The target, a DUF2917 domain-containing protein from Duganella (possibly just one domain of it): MKPQLISVQQGQAEYRLSENHPLRIAHAAGRRIECLDGTAWITAYNEKTDFVLRRGQSFEVPNDGLMLIEAVGASMVRVRLPAARPSRFRRAVGFLLRN

The starting binder, an antibody Fv: VH: QVQLVQSGAEVKKPGASVKVSCKGSGYTFEDYYMHWVRQAPGQRLEWIGEILPEDGDTKYNQKFKGRVTLTVDISASTAYMELSSLRSEDTAVYYCARARYGRSSPLDIWGQGTLVTVSS VL: DVVMTQSPLSLPVTPGEPASISCRSSQSLVTSNGKTRLNWYLQKPGQSPQLLIYGASNRHSGVPDRFSGSGSGTDFTLKISRVEAEDVGVYYCMQTLHTPYTFGQGTKVEIK

Here is the predicted structure of the unmutated complex.
């Protein structure tokens, strides 16, 4: 089953994932991916690195290239904005996931 | 549920071409590499090349010296391998196999194989 | 091309006994960021190859824990702690660091 958006609130989105149907994320450097349930397998452009997240673990997106998140079995993940940065003006949330 | 289903056996004469198809199901076809591997009778497995369906990017084993062409039809979830200027040494079982997006990922699902026999 | 050399080429075993298969590469299989590009496959009689181990030591989903892989650099080992009848077939190591990707000769495991 394709990734299912479960909720969107205050600079974060939660997805239900299934095996063999990755969530596509791009232009997301600095965002955090948190595994809420199950296990998530992550591959990121140019890192050529597999990252495996268990429940409660998180991962910072390393670059703006294509990243795929796939469940091992089934999983739920949260994609967060980076922590607030010292800034005169907070940027609008315009870099939530592209799918 | 994830399957790769290949076209049926082929018998060819030397000098001809063969085009083997590989239809994927149960997964998002364009998000995985497709590899091709062959096995001649009694021989080890031999890697032919790979293609990423999303952008058509390919990589080939130089042994085949431009005789092989890999293509995909995303709308049909099907990959193709065409091998031209066939020789008797090309008699083998040809497999398709998928890999995760990350480069150099393992081949985790294989097709059933397609026997290509080249004889005069 | 990277040459992959397996030993032994034929391995008759008694059910319940351990088995060990060696694979040696002519070049290092470690990436610049420390990942090992060595995989193990089993081809059962009349079947396509199936993935057992990736990255030298990681079991593929659904592979029994009696299978384990070890090694780094150029020397790798696949172990079966207790061989079962369903484990018969030809085992291949494969490197995926250097193009063209290459396989070992195969190790035929059979019940004696």
């Amino acid at each position: 089953m394709k990734p299912q958006l479960i909720s969107v609130q205050q600079g974060q989105a939660e997805y239900r994932l299934s095996e063999n149907h990755p969530l596509r994320i791009a232009h997301a450097a600095g965002r955090r991916i948190e595994c809420l349930d199950g296990t998530a397998w992550i591959t990121a452009y140019n890192e050529k690195t597999d990252f495996v997240l268990r429940r409660g673990q998180s991962f910072e997106v390393p670059n703006d290239g294509l990243m795929l998140i796939e469940a091992v079995g089934a999983s739920m993940v949260r994609v967060r904005l980076p922590a607030a940065r010292p800034s005169r003006f907070r940027r609008a949330v315009g870099f939530l996931l592209r799918n | 549920q994830v399957q790769l289903v290949q076209s049926g056996a082929e018998v060819k004469k030397p000098g001809a071409s063969v085009k083997v198809s590989c239809k994927g199901s149960g997964y998002t076809f364009e998000d995985y590499y497709m590899h091709w591997v062959r096995q001649a009778p009694g021989q080890r497995l031999e890697w032919i090349g790979e293609i990423l369906p999303e952008d058509g990017d390919t990589k080939y084993n130089q042994k085949f010296k431009g005789r092989v062409t890999l293509t995909v039809d995303i709308s049909a979830s099907t990959a193709y391998m065409e091998l031209s200027s066939l020789r008797s040494e090309d008699t083998a079982v040809y497999y398709c196999a998928r890999a995760r997006y990350g480069r150099s990922s393992p081949l985790d699902i294989w097709g059933q194989g397609t026997l290509v026999t080249v004889s005069s | 091309d990277v040459v992959m050399t397996q030993s032994p080429l034929s391995l008759p075993v008694t059910p319940g006994e351990p088995a060990s298969i060696s694979c040696r590469s002519s070049q290092s299989l470690v990436t610049s960021n420390g990942k090992t590009r060595l995989n193990w496959y089993l081809q059962k009689p009349g079947q396509s190859p199936q993935l057992l181990i990736y990255g030298a030591s990681n079991r593929h989903s659904g592979v029994p824990d009696r299978f384990s892989g070890s090694g780094s650099g150029t020397d790798f080992t696949l172990k079966i702690s207790r061989v079962e009848a369903e484990d018969v077939g030809v085992y291949y190591c494969m490197q995926t660091l250097h193009t063209p990707y290459t396989f070992g000769q195969g190790t035929k495991v059979e019940i004696k």

Residues are numbered sequentially along each chain, not by an antibody scheme. The site combined strand residues of the target, including Arg24, Trp41, Leu68 and Glu70, with loop residues around Asn20 and Lys48. All structures and outcomes here are computational predictions, and none has been tested experimentally.

## Variant 1: heavy-chain p.Asp31Ser

In CDR-H1, heavy-chain Asp31 rested against the target's Pro22 and Leu68 and formed a salt bridge with its Arg24. The predicted consequence of p.Asp31Ser was preserved binding.

Serine kept the Pro22 contact and hydrogen-bonded to Arg24, while light-chain Ser32 gained a hydrogen bond to target Lys48. A neutral polar group could apparently stand in for the charge, but the edit was not kept.

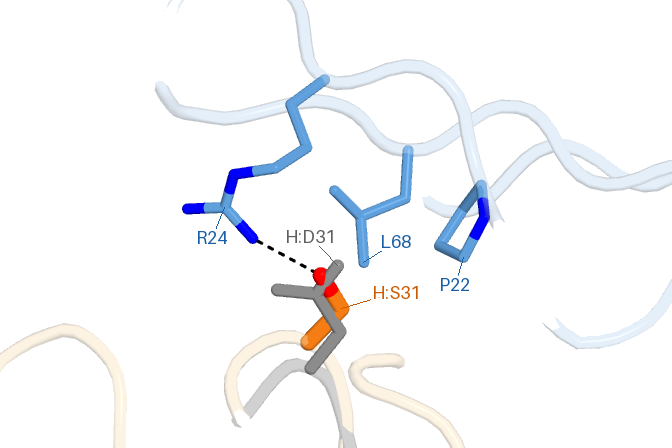
Heavy-chain p.Asp31Ser, with the old side chain in gray, the new one in orange, and target Pro22, Arg24 and Leu68 in blue. Here and below, any dashes link polar atoms that lie close in one sampled model; the discussion ignores those that don't recur across predictions.

## Variant 2: heavy-chain p.Arg100Ser

Heavy-chain Arg100, in CDR-H3, lay against the target's Trp41 and made a salt bridge with its Glu70. Changing it to serine greatly weakened predicted binding.

The variant could not be placed reliably on the target. Serine probably lacked both the reach to cover the tryptophan and the charge to pair with the glutamate.

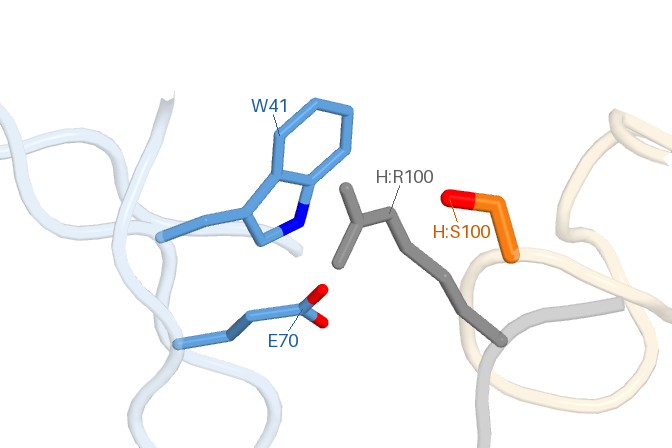
Heavy-chain p.Arg100Ser, laid onto the earlier design's pose, with target Trp41 and Glu70.

## Variant 3: light-chain p.Arg37Leu

Light-chain Arg37, in CDR-L1, hydrogen-bonded to the backbone of target Lys48. The call for p.Arg37Leu: predicted binding was sharply up, making this the best design so far.

Leucine only grazed Lys48, and the gains came elsewhere. Heavy-chain Arg100 now packed against target Glu70, and heavy-chain Tyr101 against target Ala44 and Tyr45. Removing a long, positive side chain near a lysine may have let CDR-H3 settle closer. Later variants all carried Leu37.

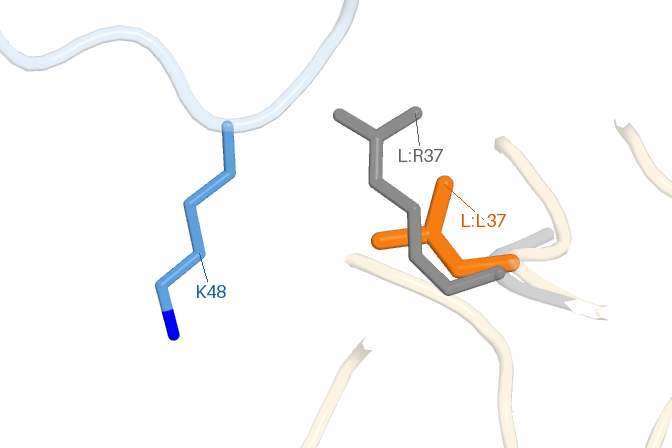
Light-chain p.Arg37Leu beside target Lys48, with the old binder laid onto the new pose.

## Variant 4: heavy-chain p.Tyr32Asn

Heavy-chain Tyr32, in CDR-H1, touched the target's Asn20, Pro22 and Glu70, and hydrogen-bonded to that glutamate. The modelled consequence of p.Tyr32Asn was much weaker binding than in the best design so far.

No dependable pose emerged. Asparagine can form hydrogen bonds, but it was probably too short to span the target's loop and strand as the aromatic ring had.

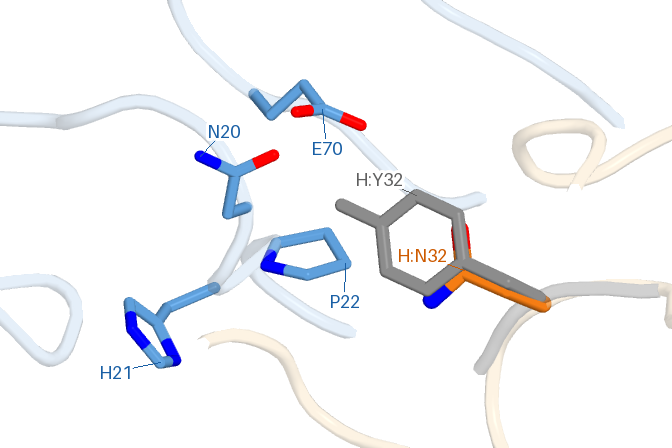
Heavy-chain p.Tyr32Asn, laid onto the earlier design's pose, with target Asn20, His21, Pro22 and Glu70.

## Variant 5: heavy-chain p.Arg103Gly

In CDR-H3, heavy-chain Arg103 leaned on target Glu47, and their backbones shared a hydrogen bond. The p.Arg103Gly edit had essentially no effect on predicted binding.

Glycine made only faint contact with Glu47, which suggested that the arginine side chain had been contributing little overall. The best design so far stayed as it was.

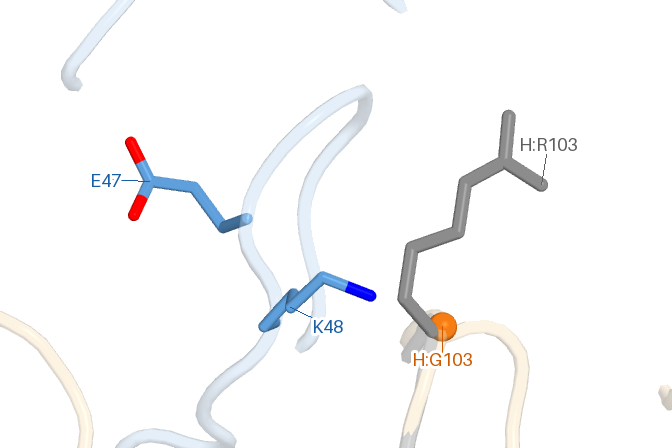
Heavy-chain p.Arg103Gly with target Glu47 and Lys48.

## Variant 6: heavy-chain p.Ser104Glu

The next CDR-H3 residue, heavy-chain Ser104, just brushed target Lys48. For p.Ser104Glu, the computed verdict was that binding was far down.

Glutamate did pack against Lys48, and opposite charges would normally attract, so the contacts did not explain the loss. One possibility is that the loop had little room for a longer side chain.

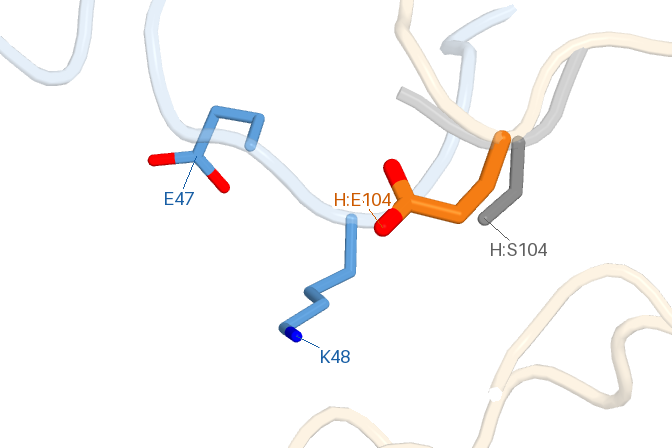
Heavy-chain p.Ser104Glu with target Glu47 and Lys48.

## Variant 7: heavy-chain p.Arg98Asn

At the base of CDR-H3, heavy-chain Arg98 hydrogen-bonded to target Asn20. The result of p.Arg98Asn was a large loss of predicted binding.

The complex was too uncertain for its contacts to be read. Asparagine may have fallen short of Asn20, and because an arginine here often supports the shape of CDR-H3, the loop itself may have suffered.

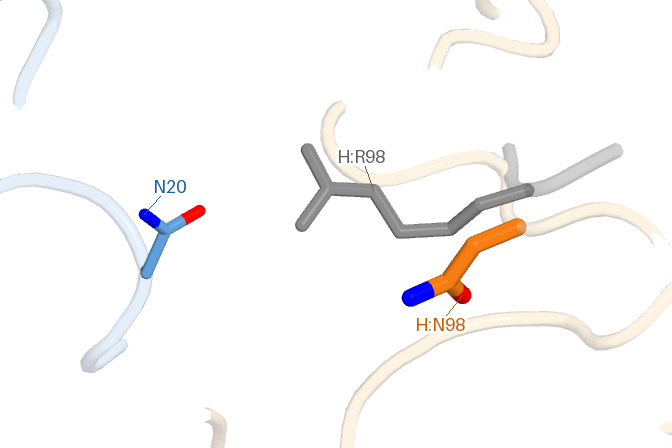
Heavy-chain p.Arg98Asn with target Asn20.

## Variant 8: heavy-chain p.Arg103His

Heavy-chain Arg103 still had its packing and backbone hydrogen bond with target Glu47. Swapping in histidine left expected binding about the same.

Histidine sat against target Asn46 instead. As with glycine, the position seemed tolerant of a different side chain, and the edit was not carried forward.

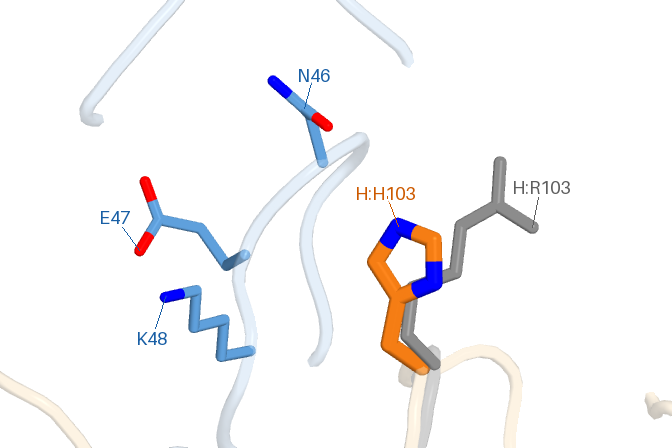
Heavy-chain p.Arg103His with target Asn46, Glu47 and Lys48.

## Variant 9: heavy-chain p.Asp31Lys

This edit reversed the charge of heavy-chain Asp31, which paired with the target's Arg24 and touched its Pro22 and Leu68. The call for p.Asp31Lys: modelled binding was steeply down.

No convincing bound arrangement was found. Since serine had been tolerated, losing the negative charge was unlikely to be the whole cause. More plausibly, the long, positive lysine was repelled by Arg24.

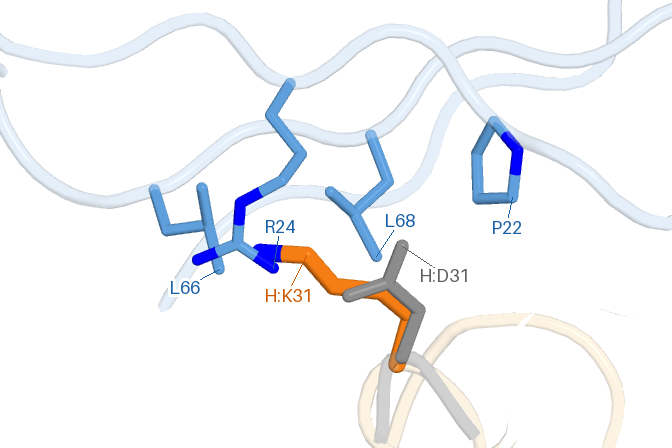
Heavy-chain p.Asp31Lys, laid onto the earlier design's pose, with target Pro22, Arg24, Leu66 and Leu68.

## Variant 10: light-chain p.Thr31His

Light-chain Thr31, in CDR-L1, rested on target Thr49. The predicted consequence of p.Thr31His was stronger binding, and the edit joined Leu37 in the best design so far.

Histidine reached both Lys48 and Thr49 of the target. Heavy-chain Ser104 now packed against Lys48 and hydrogen-bonded to its backbone, while light-chain Lys35 met target Phe51. The broader ring likely helped seat this target loop between the two antibody chains.

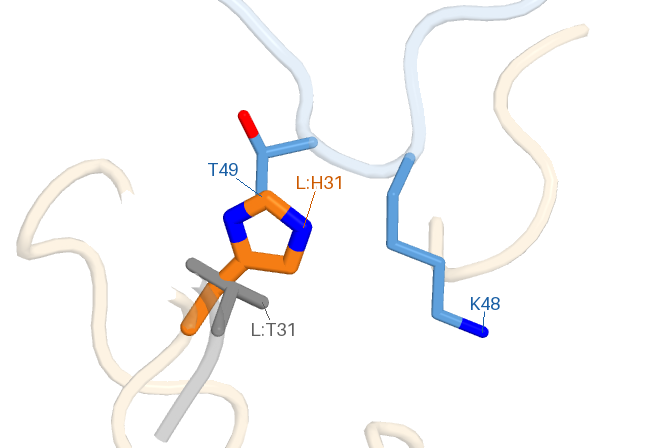
Light-chain p.Thr31His with target Lys48 and Thr49.

## Variant 11: heavy-chain p.Arg100Met

Heavy-chain Arg100 was packed against target Trp41 and Glu70, with a salt bridge to the latter. Replacing it with methionine severely weakened computed binding.

The binder's position became uncertain. Methionine retains much of arginine's length and flexibility, so the result suggested that reach was insufficient without a positive charge for Glu70.

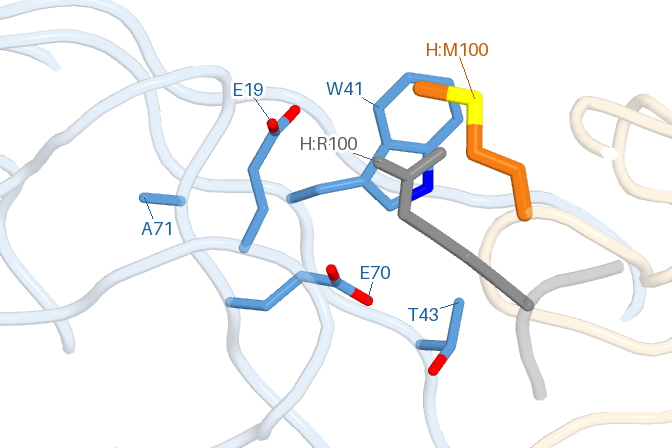
Heavy-chain p.Arg100Met, laid onto the earlier design's pose, with target residues including Trp41, Thr43 and Glu70.

## Variant 12: heavy-chain p.Arg103Gly

With light-chain His31 in place, heavy-chain Arg103 only skimmed target Glu47 and Lys48. The verdict on p.Arg103Gly: predicted binding was up, and glycine became part of the best design so far.

Gly103 used its backbone to hydrogen-bond to the backbone of Glu47 and to Lys48. Its flexibility may have let CDR-H3 follow the target loop more closely. The same edit had been neutral before His31 arrived, so its benefit appeared to depend on that light-chain change.

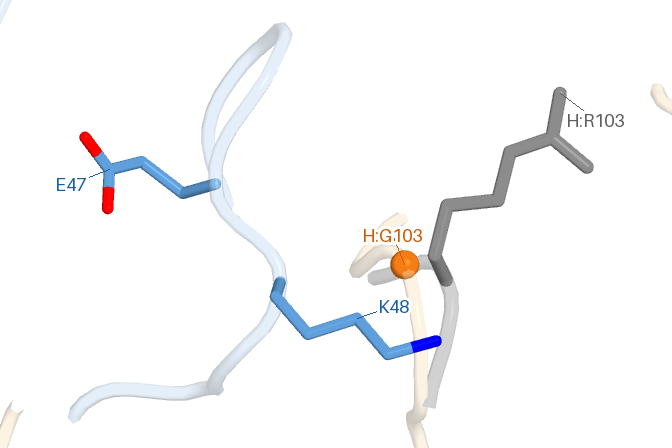
Heavy-chain p.Arg103Gly beside target Glu47 and Lys48.

## Variant 13: heavy-chain p.Ser104Gln

Heavy-chain Ser104 now nestled against target Lys48, bonding to the lysine's backbone through both its own backbone and its side chain. The consequence of p.Ser104Gln was far weaker predicted binding.

Glutamine hardly met Lys48, and light-chain Leu37, Thr96 and Leu97 lost contacts with that lysine too. With both glutamate and neutral glutamine faring badly, size looked a likelier problem than charge.

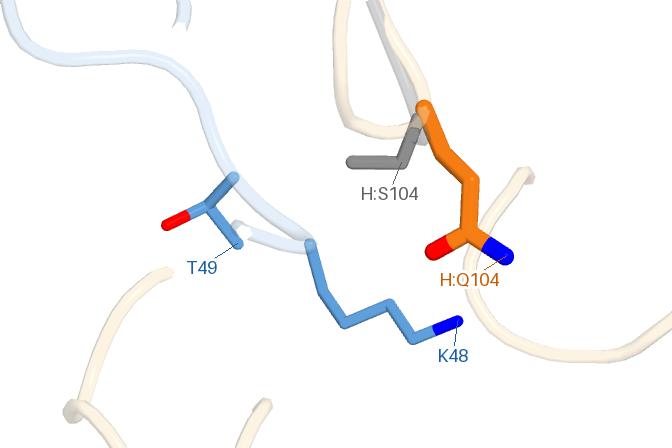
Heavy-chain p.Ser104Gln with target Lys48 and Thr49.

## Variant 14: light-chain p.Tyr54Phe

Light-chain Tyr54, a framework residue, lay against target Trp41. Removing its hydroxyl with p.Tyr54Phe weakened modelled binding.

Phenylalanine kept the Trp41 contact, but hydrogen bonds shifted elsewhere. Heavy-chain Gly103 lost its bond to target Glu47, and light-chain Thr96 its bond to target Lys48. Heavy-chain Ser104 traded a bond to that lysine's backbone for one to its side chain. The hydroxyl may have helped position the binder indirectly, though the contacts did not show how.

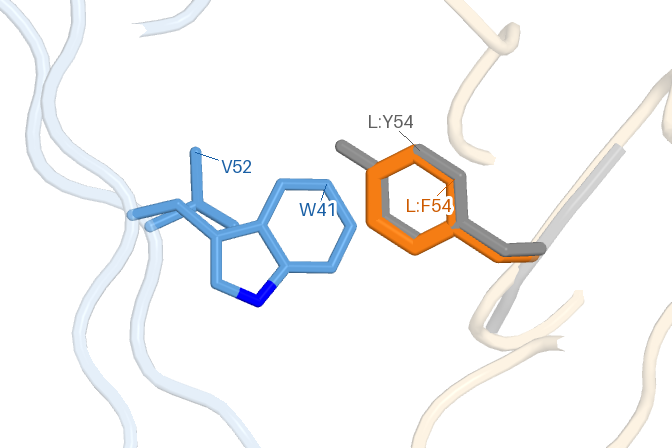
Light-chain p.Tyr54Phe with target Trp41 and Val52.

## Variant 15: heavy-chain p.Asp31Asn

Heavy-chain Asp31 still touched target Pro22 and Leu68 and held its salt bridge with target Arg24. The call for p.Asp31Asn: expected binding was flat.

Asparagine preserved the packing and hydrogen-bonded to Arg24. As with serine, a compact, neutral partner for the arginine seemed sufficient. Aspartate stayed in the design.

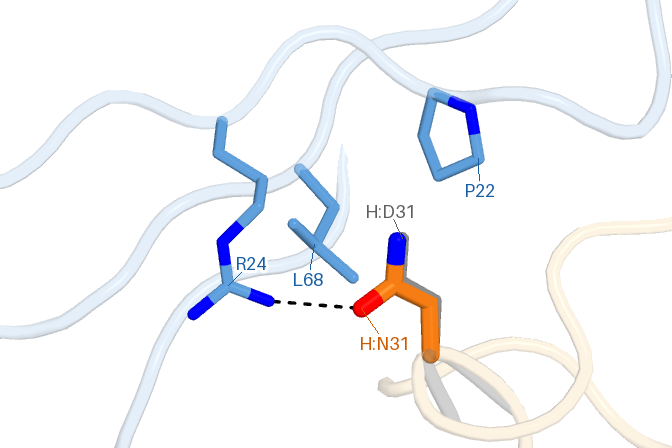
Heavy-chain p.Asp31Asn with target Pro22, Arg24 and Leu68.

## Variant 16: heavy-chain p.Arg100Tyr

Here an aromatic ring replaced heavy-chain Arg100, the neighbor of target Trp41 and salt-bridge partner of target Glu70. The computed result of p.Arg100Tyr was greatly weakened binding.

There was no trustworthy pose to inspect. Tyrosine could in principle stack on tryptophan, but like serine and methionine it lacks a positive charge, which again pointed to the pairing with Glu70.

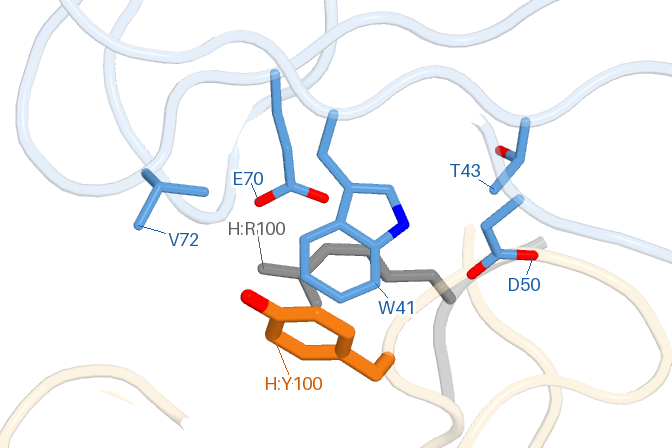
Heavy-chain p.Arg100Tyr, laid onto the earlier design's pose, with target residues including Trp41, Asp50 and Glu70.

## Variant 17: heavy-chain p.Tyr27Phe

Heavy-chain Tyr27, in CDR-H1, sat against target Asn20. The p.Tyr27Phe edit made no appreciable difference to predicted binding.

Phenylalanine made the same contact, so the ring appeared to be enough without its hydroxyl. The edit was not retained.

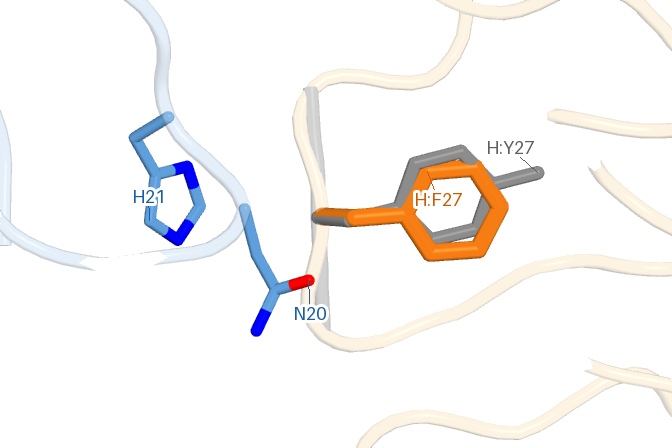
Heavy-chain p.Tyr27Phe with target Asn20 and His21.

## Variant 18: light-chain p.Tyr54Lys

Light-chain Tyr54, still packed against target Trp41, was changed to lysine. The verdict on p.Tyr54Lys: predicted binding was down by a wide margin.

Lysine scarcely reached Trp41. Heavy-chain Gly103 and Ser104 lost their backbone pairing with target Glu47 and Lys48, and heavy-chain Tyr32 stopped packing against target Glu70. The loss exceeded that seen with phenylalanine, suggesting that the ring mattered as well as the hydroxyl.

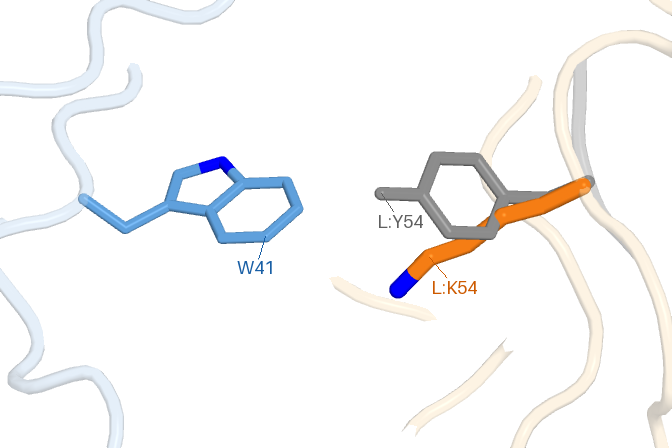
Light-chain p.Tyr54Lys beside target Trp41, with the old binder laid onto the new pose.

## The overall best design

The top-ranked design was variant 12, which combined light-chain p.Arg37Leu + p.Thr31His with heavy-chain p.Arg103Gly. It was predicted to bind far better than the starting antibody, and its interface was modelled with confidence.

Its sequence: VH: QVQLVQSGAEVKKPGASVKVSCKGSGYTFEDYYMHWVRQAPGQRLEWIGEILPEDGDTKYNQKFKGRVTLTVDISASTAYMELSSLRSEDTAVYYCARARYGGSSPLDIWGQGTLVTVSS VL: DVVMTQSPLSLPVTPGEPASISCRSSQSLVHSNGKTLLNWYLQKPGQSPQLLIYGASNRHSGVPDRFSGSGSGTDFTLKISRVEAEDVGVYYCMQTLHTPYTFGQGTKVEIK

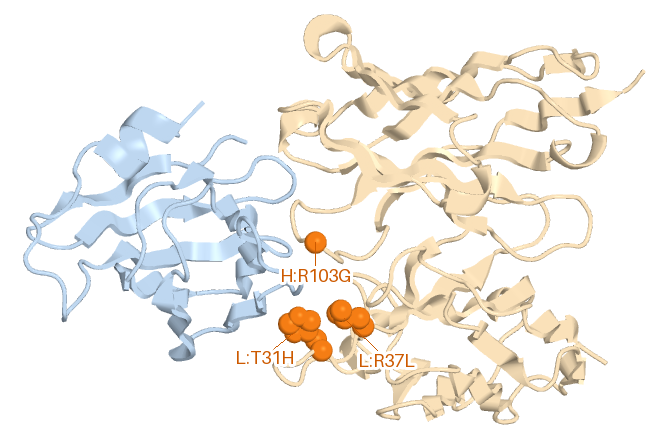
The whole final complex, with the target in pale blue, the binder in pale orange, and the side chains that differ from the start as orange spheres.

## What this target wants from a binder

On the heavy chain, the predictions favored arginine at position 100 to cover target Trp41 and pair with target Glu70. They also favored Tyr32 bridging the target's Asn20, Pro22 and Glu70, and Arg98 reaching its Asn20. Every replacement tried at these positions was very costly. Heavy-chain position 31 accepted compact acidic or neutral polar residues opposite target Arg24, and position 27 took either tyrosine or phenylalanine. On the light chain, tyrosine was preferred at position 54, against target Trp41.

Around the target's Glu47, Lys48 and Thr49, the predictions favored close fit and backbone hydrogen bonds. That meant leucine at light-chain 37, histidine at light-chain 31, a small serine at heavy-chain 104 and, once the histidine was present, glycine at heavy-chain 103.

They argued against lysine at heavy-chain 31 or light-chain 54, arginine at light-chain 37, longer side chains at heavy-chain 104, and uncharged replacements for heavy-chain Arg100.